The starting design is a 64-residue minibinder made of two helices joined by a short loop. Its target is a putative nucleotidyltransferase domain protein from a Candidatus Lokiarchaeota archaeon. All structures and binding effects described here are computed, and none has been measured.

Target sequence: MSTDKSFSKVPRLFRNYVSSFFQFLKDKLRGEILSVILYGSIARKNWKRESDVDLLLIVSNKFIEKYESSKISQLTIHFYNEIFGSELYDMMKFHPLSILTLTKKQTKRFRTLFYDIAMDGIILYDPKNIGSKLIEKYKKRIKNKGLKRIYVENDNFYWKRKDVKTGEIIEL

Starting binder sequence: MSERERRLIRLFDRAQEVRDRIRELRQQFGRNPGRTGARRRELRRLKARLRRLNRRIFDIFARR

In silico complex, binder last:
């Protein structure tokens, strides 16, 4: 798992941190994990000193029946306990894990975040192509709707249709 | 589960809620351009709150 080619696209500084967390989650949740995608400024390679590590975790639809809502937070804190005092200590201090957990069904609901993930996302684990299909769907929407990313300042941006003037209200 | 772990989980969940709010607010920048300054200020406040939550979480680990 730690030698998977998927992690080679993760910036080198974050590679061990992200792969260690993924392995920890995989060991605890096994078949409930359907896909893991790195997104955000680290996936864009424009992170700052204290940028979060943003992960989309797609889980089975039965996940919410099997586990309480705090399960991923609990596992993240347990992972932090395990790496405390290790060479990953600074990663935890300056680059906290930010886990967005969605069931497969919940990924069918529209989110503007999925445009970010389609453009920037690095697939870390996707054996059934659930993450790949999500990314492909939103890449097609970007193209078909003529969407572009507009930066306000630093890493703050929003999505806008090219043919719509600023201030017009449209659906994305 | 220990009291310390329960406290850590609550703080982590609050931090995730702040992250969700930041994402929502970011998308609103394009909808009302006359409110861009107010939205920048709110975004800075939320980011500062997130930093304080993350520092609190780390401080609990550092006191082991």
């Amino acid at each position: 798992m730690s030698t998977d080619k998927s992690f080679s696209k993760v910036p080198r500084l974050f590679r061990n941190y992200v792969s260690s967390f993924f392995q920890f989650l995989k060991d605890k949740l096994r078949g409930e994990i359907l896909s893991v995608i790195l997104y955000g400024s680290i996936a864009r390679k424009n992170w700052k000193r204290e940028s979060d590590v943003d992960l989309l975790l797609i889980v089975s639809n039965k996940f919410i029946e099997k586990y309480e809502s705090s399960k991923i937070s609990q596992l993240t804190i347990h992972f932090y306990n395990e790496i405390f005092g290790s060479e990953l200590y600074d990663m935890m201090k300056f680059h906290p894990l930010s886990i967005l957990t969605l069931t497969k069904k919940q990924t069918k609901r529209f989110r503007t975040l999925f445009y970010d993930i389609a453009m920037d996302g690095i697939i870390l684990y996707d054996p059934k192509n659930i993450g790949s299909k999500l990314i492909e769907k939103y890449k097609k929407r970007i193209k078909n709707k003529g969407l572009k990313r507009i930066y306000v300042e630093n890493d703050n941006f929003y999505w806008k249709r090219k043919d719509v003037k600023t201030g017009e209200i449209i659906e994305l | 589960m220990s009291e310390r772990e329960r406290r850590l989980i609550r703080l982590f969940d609050r931090a995730q809620e702040v992250r969700d709010r930041i994402r929502e607010l970011r998308q609103q920048f394009g909808r009302n351009p006359g409110r861009t300054g107010a939205r920048r200020r709110e975004l800075r406040r939320l980011k500062a709150r997130l930093r304080r939550l993350n520092r609190r979480i780390f401080d609990i680990f550092a006191r082991r």

Near the binder's ends, L8, F12, F58 and F61 rest against a helical target patch that includes I77, Y80 and Y89. Midway along the first helix, binder R19, R23 and R26 form salt bridges with target D52, D54 and D116. Around the loop, binder F29, P33 and R40 meet the target's C-terminal region. Each step makes replacements in the binder and is compared with the baseline, the best design so far.

## Step 1: positions 26, 31 and 51

R26V, R31Q and R51H leave predicted binding about level. Valine gives up the salt bridge to target D116 but packs on target N156 and F157. H51 gains a hydrogen bond to target E50, while position 31 stays peripheral. The gains may offset the loss.

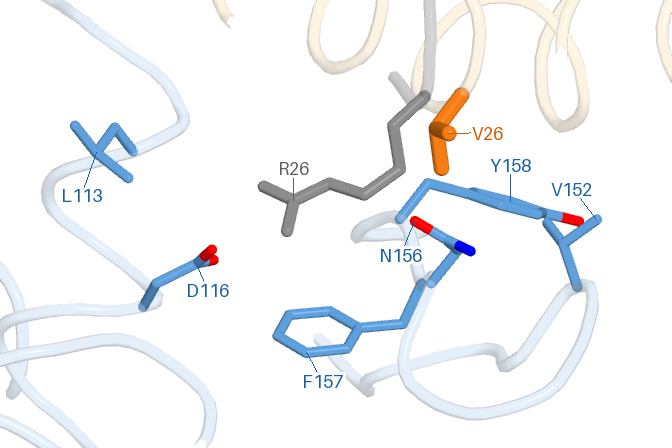
R26V near target D116, N156 and F157, with the old side chain gray, the new one orange and target residues blue. Throughout, dashed lines are the polar contacts of just the one model drawn; the discussion ignores those that don't recur across predictions.

## Step 2: positions 19, 30 and 62

With R19T, G30W and A62V, the predicted effect is neutral. The short threonine loses arginine's salt bridge to target D52, while tryptophan adds packing on target Y158 and I170. V62 only grazes the surface. The new ring could be compensating for the lost charge pair.

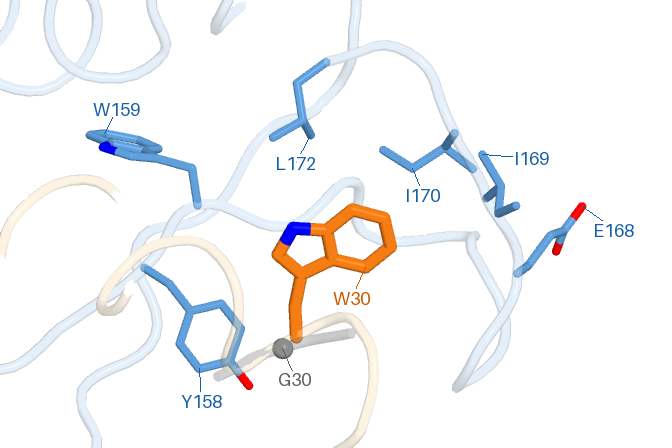
G30W beside target Y158 and I170.

## Step 3: position 16

Q16E makes little predicted difference. Glutamine hydrogen-bonds to the backbone of target I99, whereas glutamate makes only glancing contact. That bond appears dispensable, though nearby contacts also shift.

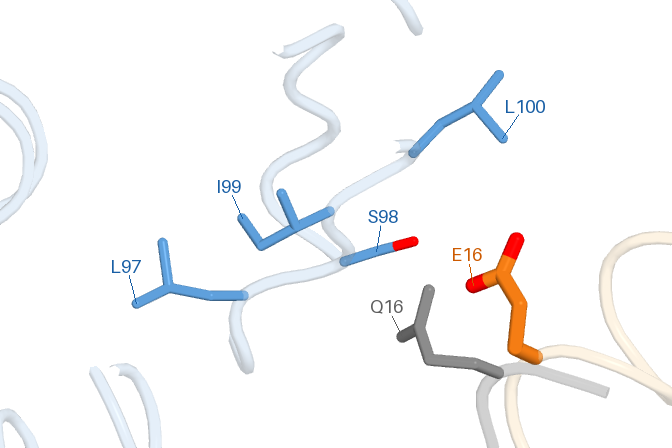
Q16E next to target S98 and I99.

## Step 4: position 47

After K47E, the modelled interface holds steady. The hydrogen bond to target N156 disappears and the charge reverses, which suggests that this lysine contributes little.

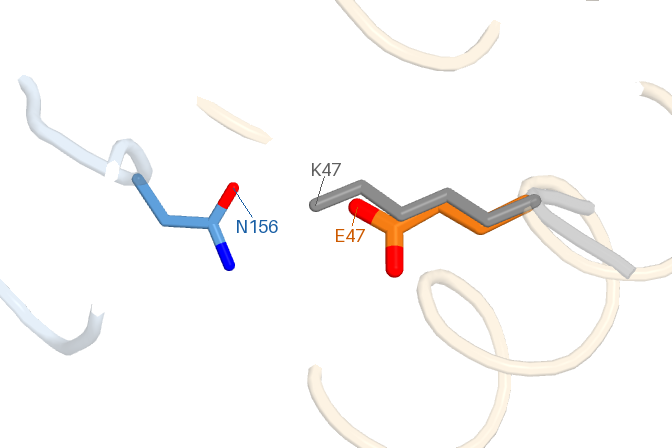
K47E and target N156.

## Step 5: positions 5, 61 and 62

E5Q, F61D and A62I produce a poorer predicted binder. F61 lies against target I77, Y80, N81, F84 and M92, but aspartate packs only on target Y89. Positions 5 and 62 are marginal before and after. Putting a small, charged group on this largely hydrophobic patch is the likeliest cause, although it is not tested alone.

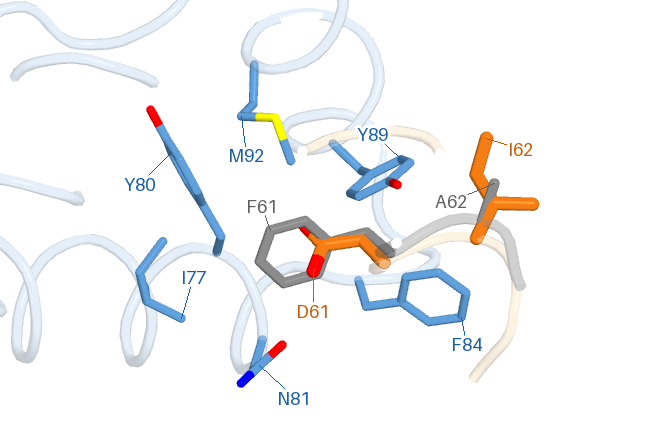
F61D and A62I among target I77, Y80, F84, Y89 and M92.

## Step 6: positions 1, 4 and 47

M1L, R4K and K47E bring no clear predicted change. Leucine settles against target Q74, position 4 loses a faint contact with target N81, and E47 again gives up the bond to target N156. The starting design remains the baseline.

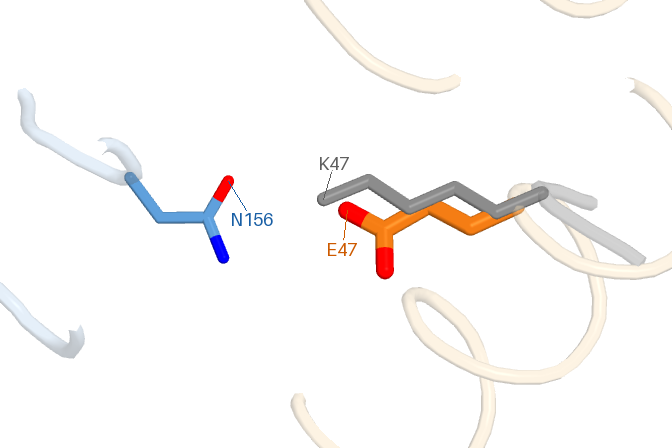
K47E near target N156.

## Step 7: position 27

With Q27E, the modelled interface improves. Both side chains pack on target T112, so the local contacts do not explain the gain. Elsewhere, binder R19 adds a hydrogen bond to target S98, but that also happens in steps without a gain. Negative charge may suit the neighborhood of target R111. E27 is carried forward.

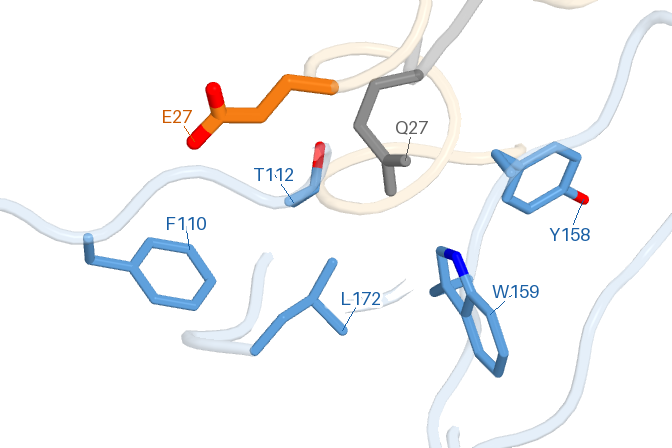
Q27E beside target F110, T112 and L172.

## Step 8: positions 32, 40 and 64

The predicted effect of N32M, R40W and R64K is negligible. Tryptophan keeps arginine's packing on target V152 and extends to target N156. K64 stays on target F84 but loses the hydrogen bond to target N81. Methionine, like asparagine, finds no lasting partner.

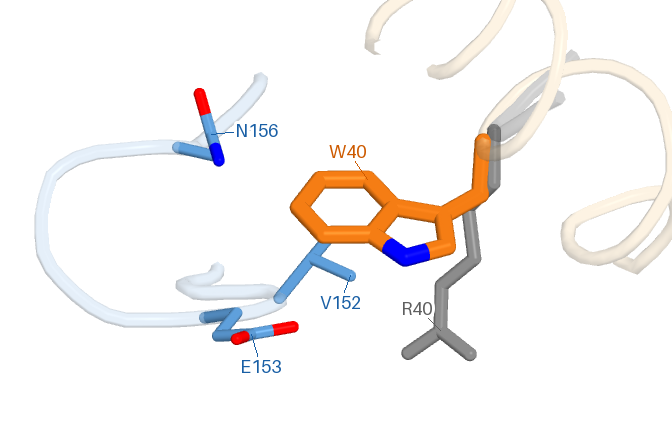
R40W against target V152 and N156.

## Step 9: positions 20, 23 and 32

D20E, R23Y and N32F give a predicted gain. The longer E20 packs on target L100, which R23 contacts in the baseline. Y23 lays its ring on target L113 and hydrogen-bonds to target Y39. F32 brings a previously idle loop position onto target I169, and binder E27 gains a bond to the backbone of target T112. Better coverage of hydrophobic surface is a plausible reason, but the credit cannot be divided. All three replacements join the baseline.

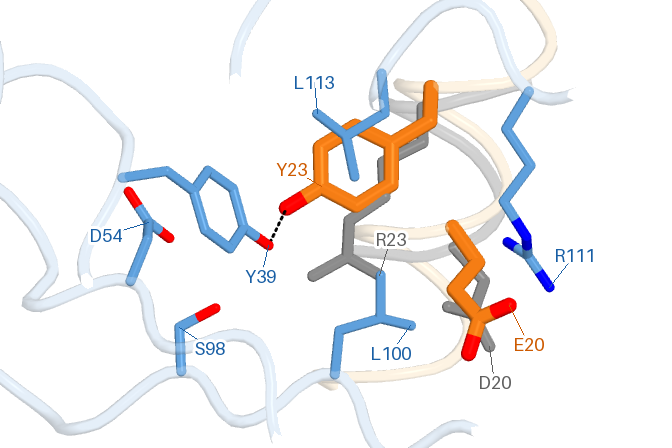
R23Y and D20E near target Y39, L100 and L113.

## Step 10: positions 54, 58 and 61

N54H, F58L and F61L yield a comparable predicted binder. Histidine stays on target P96 and adds hydrogen bonds to the backbone of target M92 and K93. L58 packs on those two residues, leaving target Y89, while L61 covers target Y80 and Y89, less than the ring did. Unlike aspartate, leucine keeps the patch hydrophobic, which may explain the tolerance.

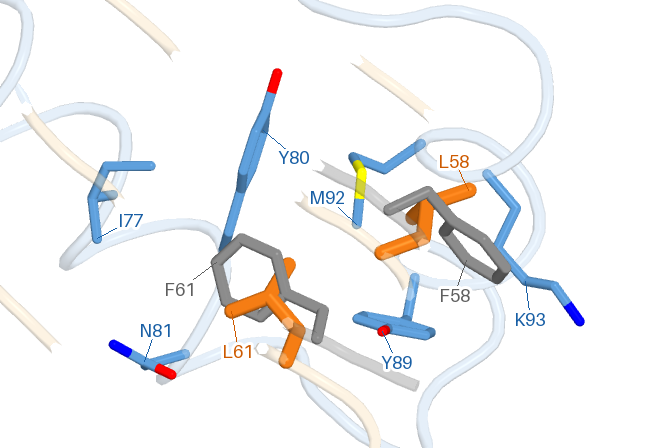
F61L and F58L by target Y80, Y89, M92 and K93.

## Step 11: positions 13, 29 and 61

Predicted binding is essentially unchanged by D13E, F29L and F61L. E13 retains the hydrogen bond to target S73 and reaches target S70. L29 keeps target Y158 but loses V152, and L61 sits on target Y80 and F84. Smaller hydrophobic side chains seem adequate in this combination.

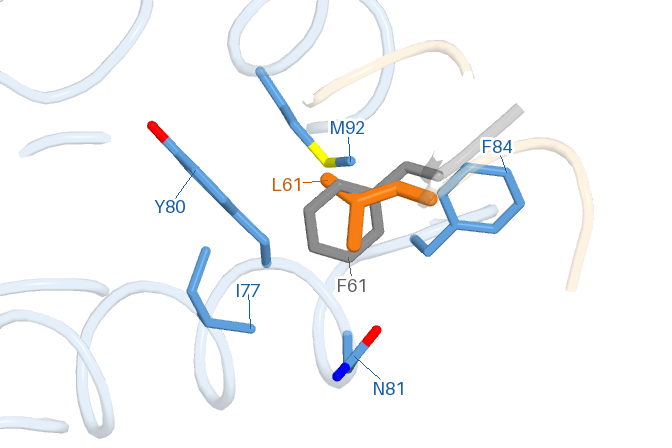
F61L facing target Y80 and F84.

## Step 12: position 9

I9V is neutral in the prediction. Isoleucine packs on target Q74, and valine adds target S73 and I77, while binder E5 loses its bond to target H78. Either branched side chain appears to fit.

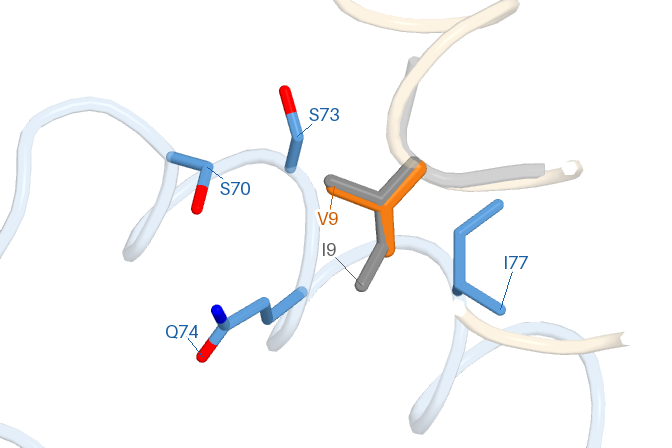
I9V among target S73, Q74 and I77.

## Step 13: position 44

R44Y causes neither a predicted gain nor a loss. The salt bridge to target E153 becomes a hydrogen bond, so a neutral donor apparently suffices.

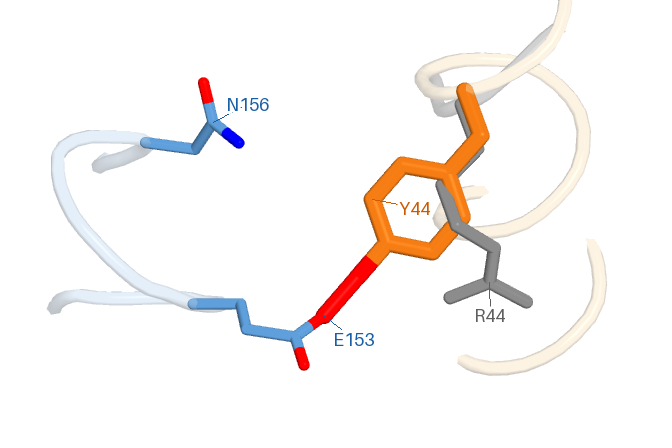
R44Y next to target E153.

## Step 14: positions 13, 31 and 62

With D13L, R31E and A62E, the modelled interface deteriorates. Leucine cannot keep aspartate's hydrogen bond to target S73. R31 packs on target L172 and bonds backbone to backbone with target I170, whereas E31 loses both and lies near target E168, where like charges may repel. E62 gains packing and a hydrogen bond with target Y89, evidently too little to compensate. No single replacement can be blamed.

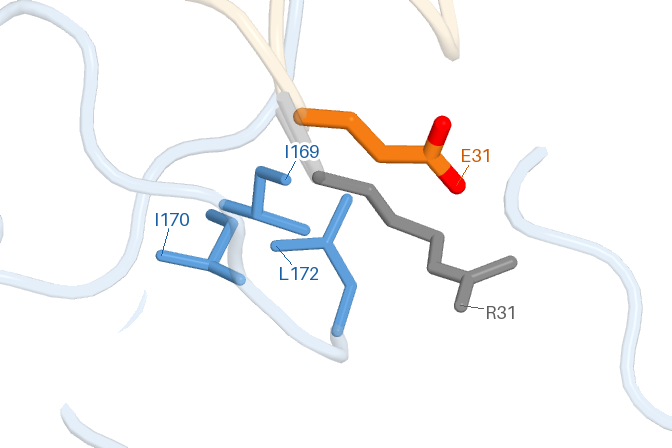
R31E near target I169, I170 and L172.

## Step 15: positions 13, 54 and 61

D13E, N54H and F61L leave the modelled interface about as good as before. E13 again spans target S70 and S73, and H54 keeps the packing on target P96. L61 holds target Y80 and M92 but loses I77 and N81. Leucine's partners vary between steps, with target Y80 the constant.

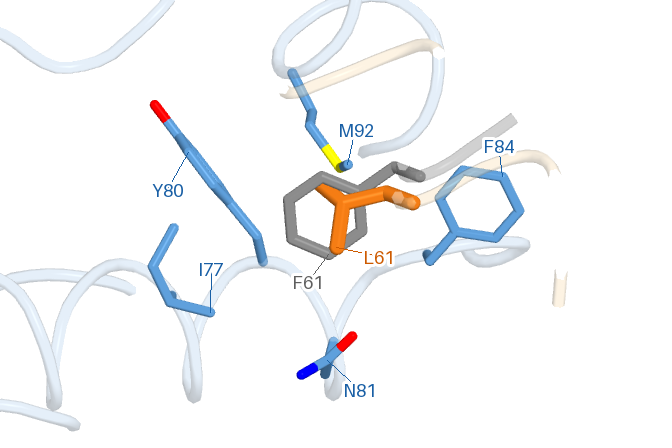
F61L beside target Y80 and M92.

## Step 16: position 13

D13E alone has no appreciable predicted effect. It preserves the bond to target S73 and adds packing on target S70 and S73, while binder Y23 and E27 lose hydrogen bonds. Either acidic side chain seems to serve.

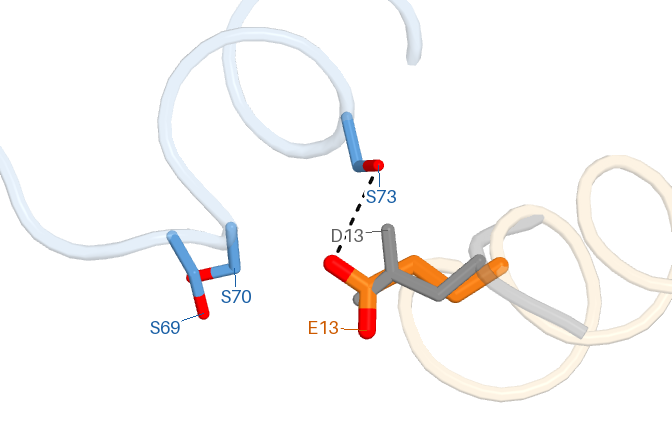
D13E with target S70 and S73.

## Step 17: position 54

For N54H by itself, the prediction stays flat. Histidine packs on target P96 just as asparagine does, and the backbone bonds seen in step 10 do not appear.

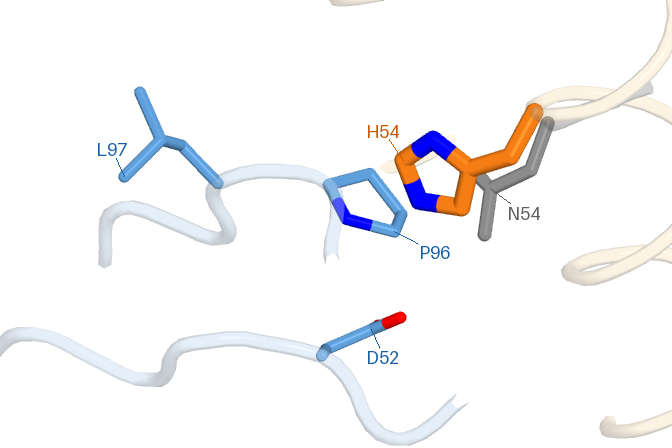
N54H against target P96.

## Step 18: positions 19, 27 and 47

R19Y, E27H and K47N lead to a large predicted loss. Tyrosine gives up the salt bridge to target D52 and the bond to target S98. It packs on target D54 and bonds to target Y39, which binder Y23 releases. H27 touches target F110 and L172 and still bonds to target T112, but no longer to its backbone. N47 largely loses target N156.

Earlier designs tolerate losing R19 or K47, so the likelier causes are removing the favorable E27 or crowding two tyrosines near target Y39. These possibilities are not separated.

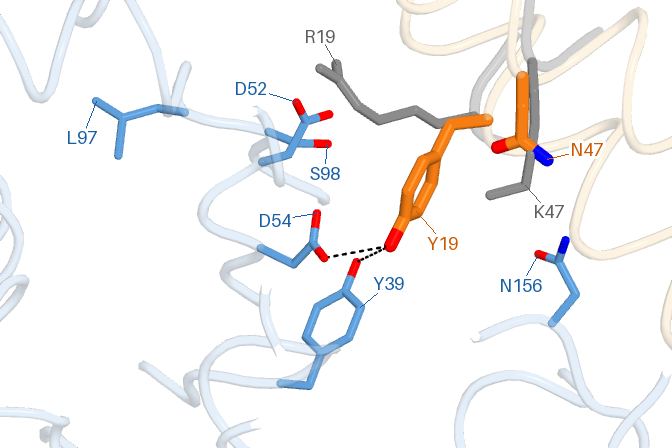
R19Y and K47N with target Y39, D52, D54, S98 and N156.

## What this target wants

The best predicted binder is the design from step 9, carrying D20E, R23Y, Q27E and N32F.

Final binder sequence: MSERERRLIRLFDRAQEVRERIYELREQFGRFPGRTGARRRELRRLKARLRRLNRRIFDIFARR

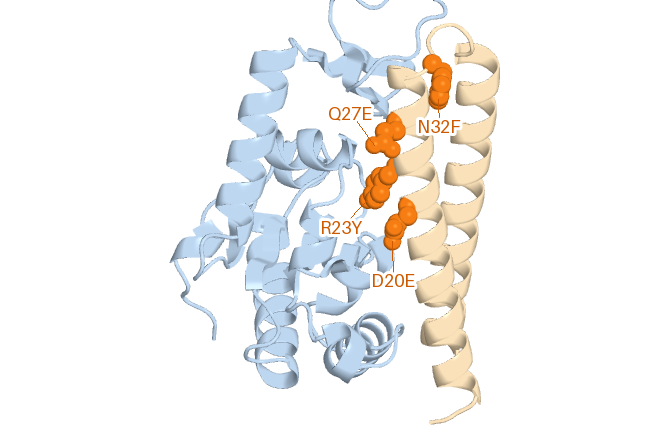
The final complex, with the target pale blue, the binder pale orange and side chains that differ from the start as orange spheres.

The predictions favor glutamate at binder position 27 beside target T112, the only gain traced to one replacement. As a group, they also favor E20 on target L100, Y23 between target Y39 and L113, and F32 on target I169.

The helical patch around target I77, Y80 and Y89 appears to want hydrophobic partners. Binder L8 and F12 supply these but are never varied, and positions 58 and 61 accept phenylalanine or, in the combinations tried, leucine. Position 13 suits either acidic residue facing target S73. Arginine remains a sensible choice at 19, opposite target D52, and at 31, against target L172. Positions 9, 16, 44, 47 and 54 tolerate the single replacements tried.

The predictions argue against aspartate at 61, leucine at 13 with glutamate at 31, and tyrosine at 19 with histidine at 27, although each warning comes from a step with several replacements.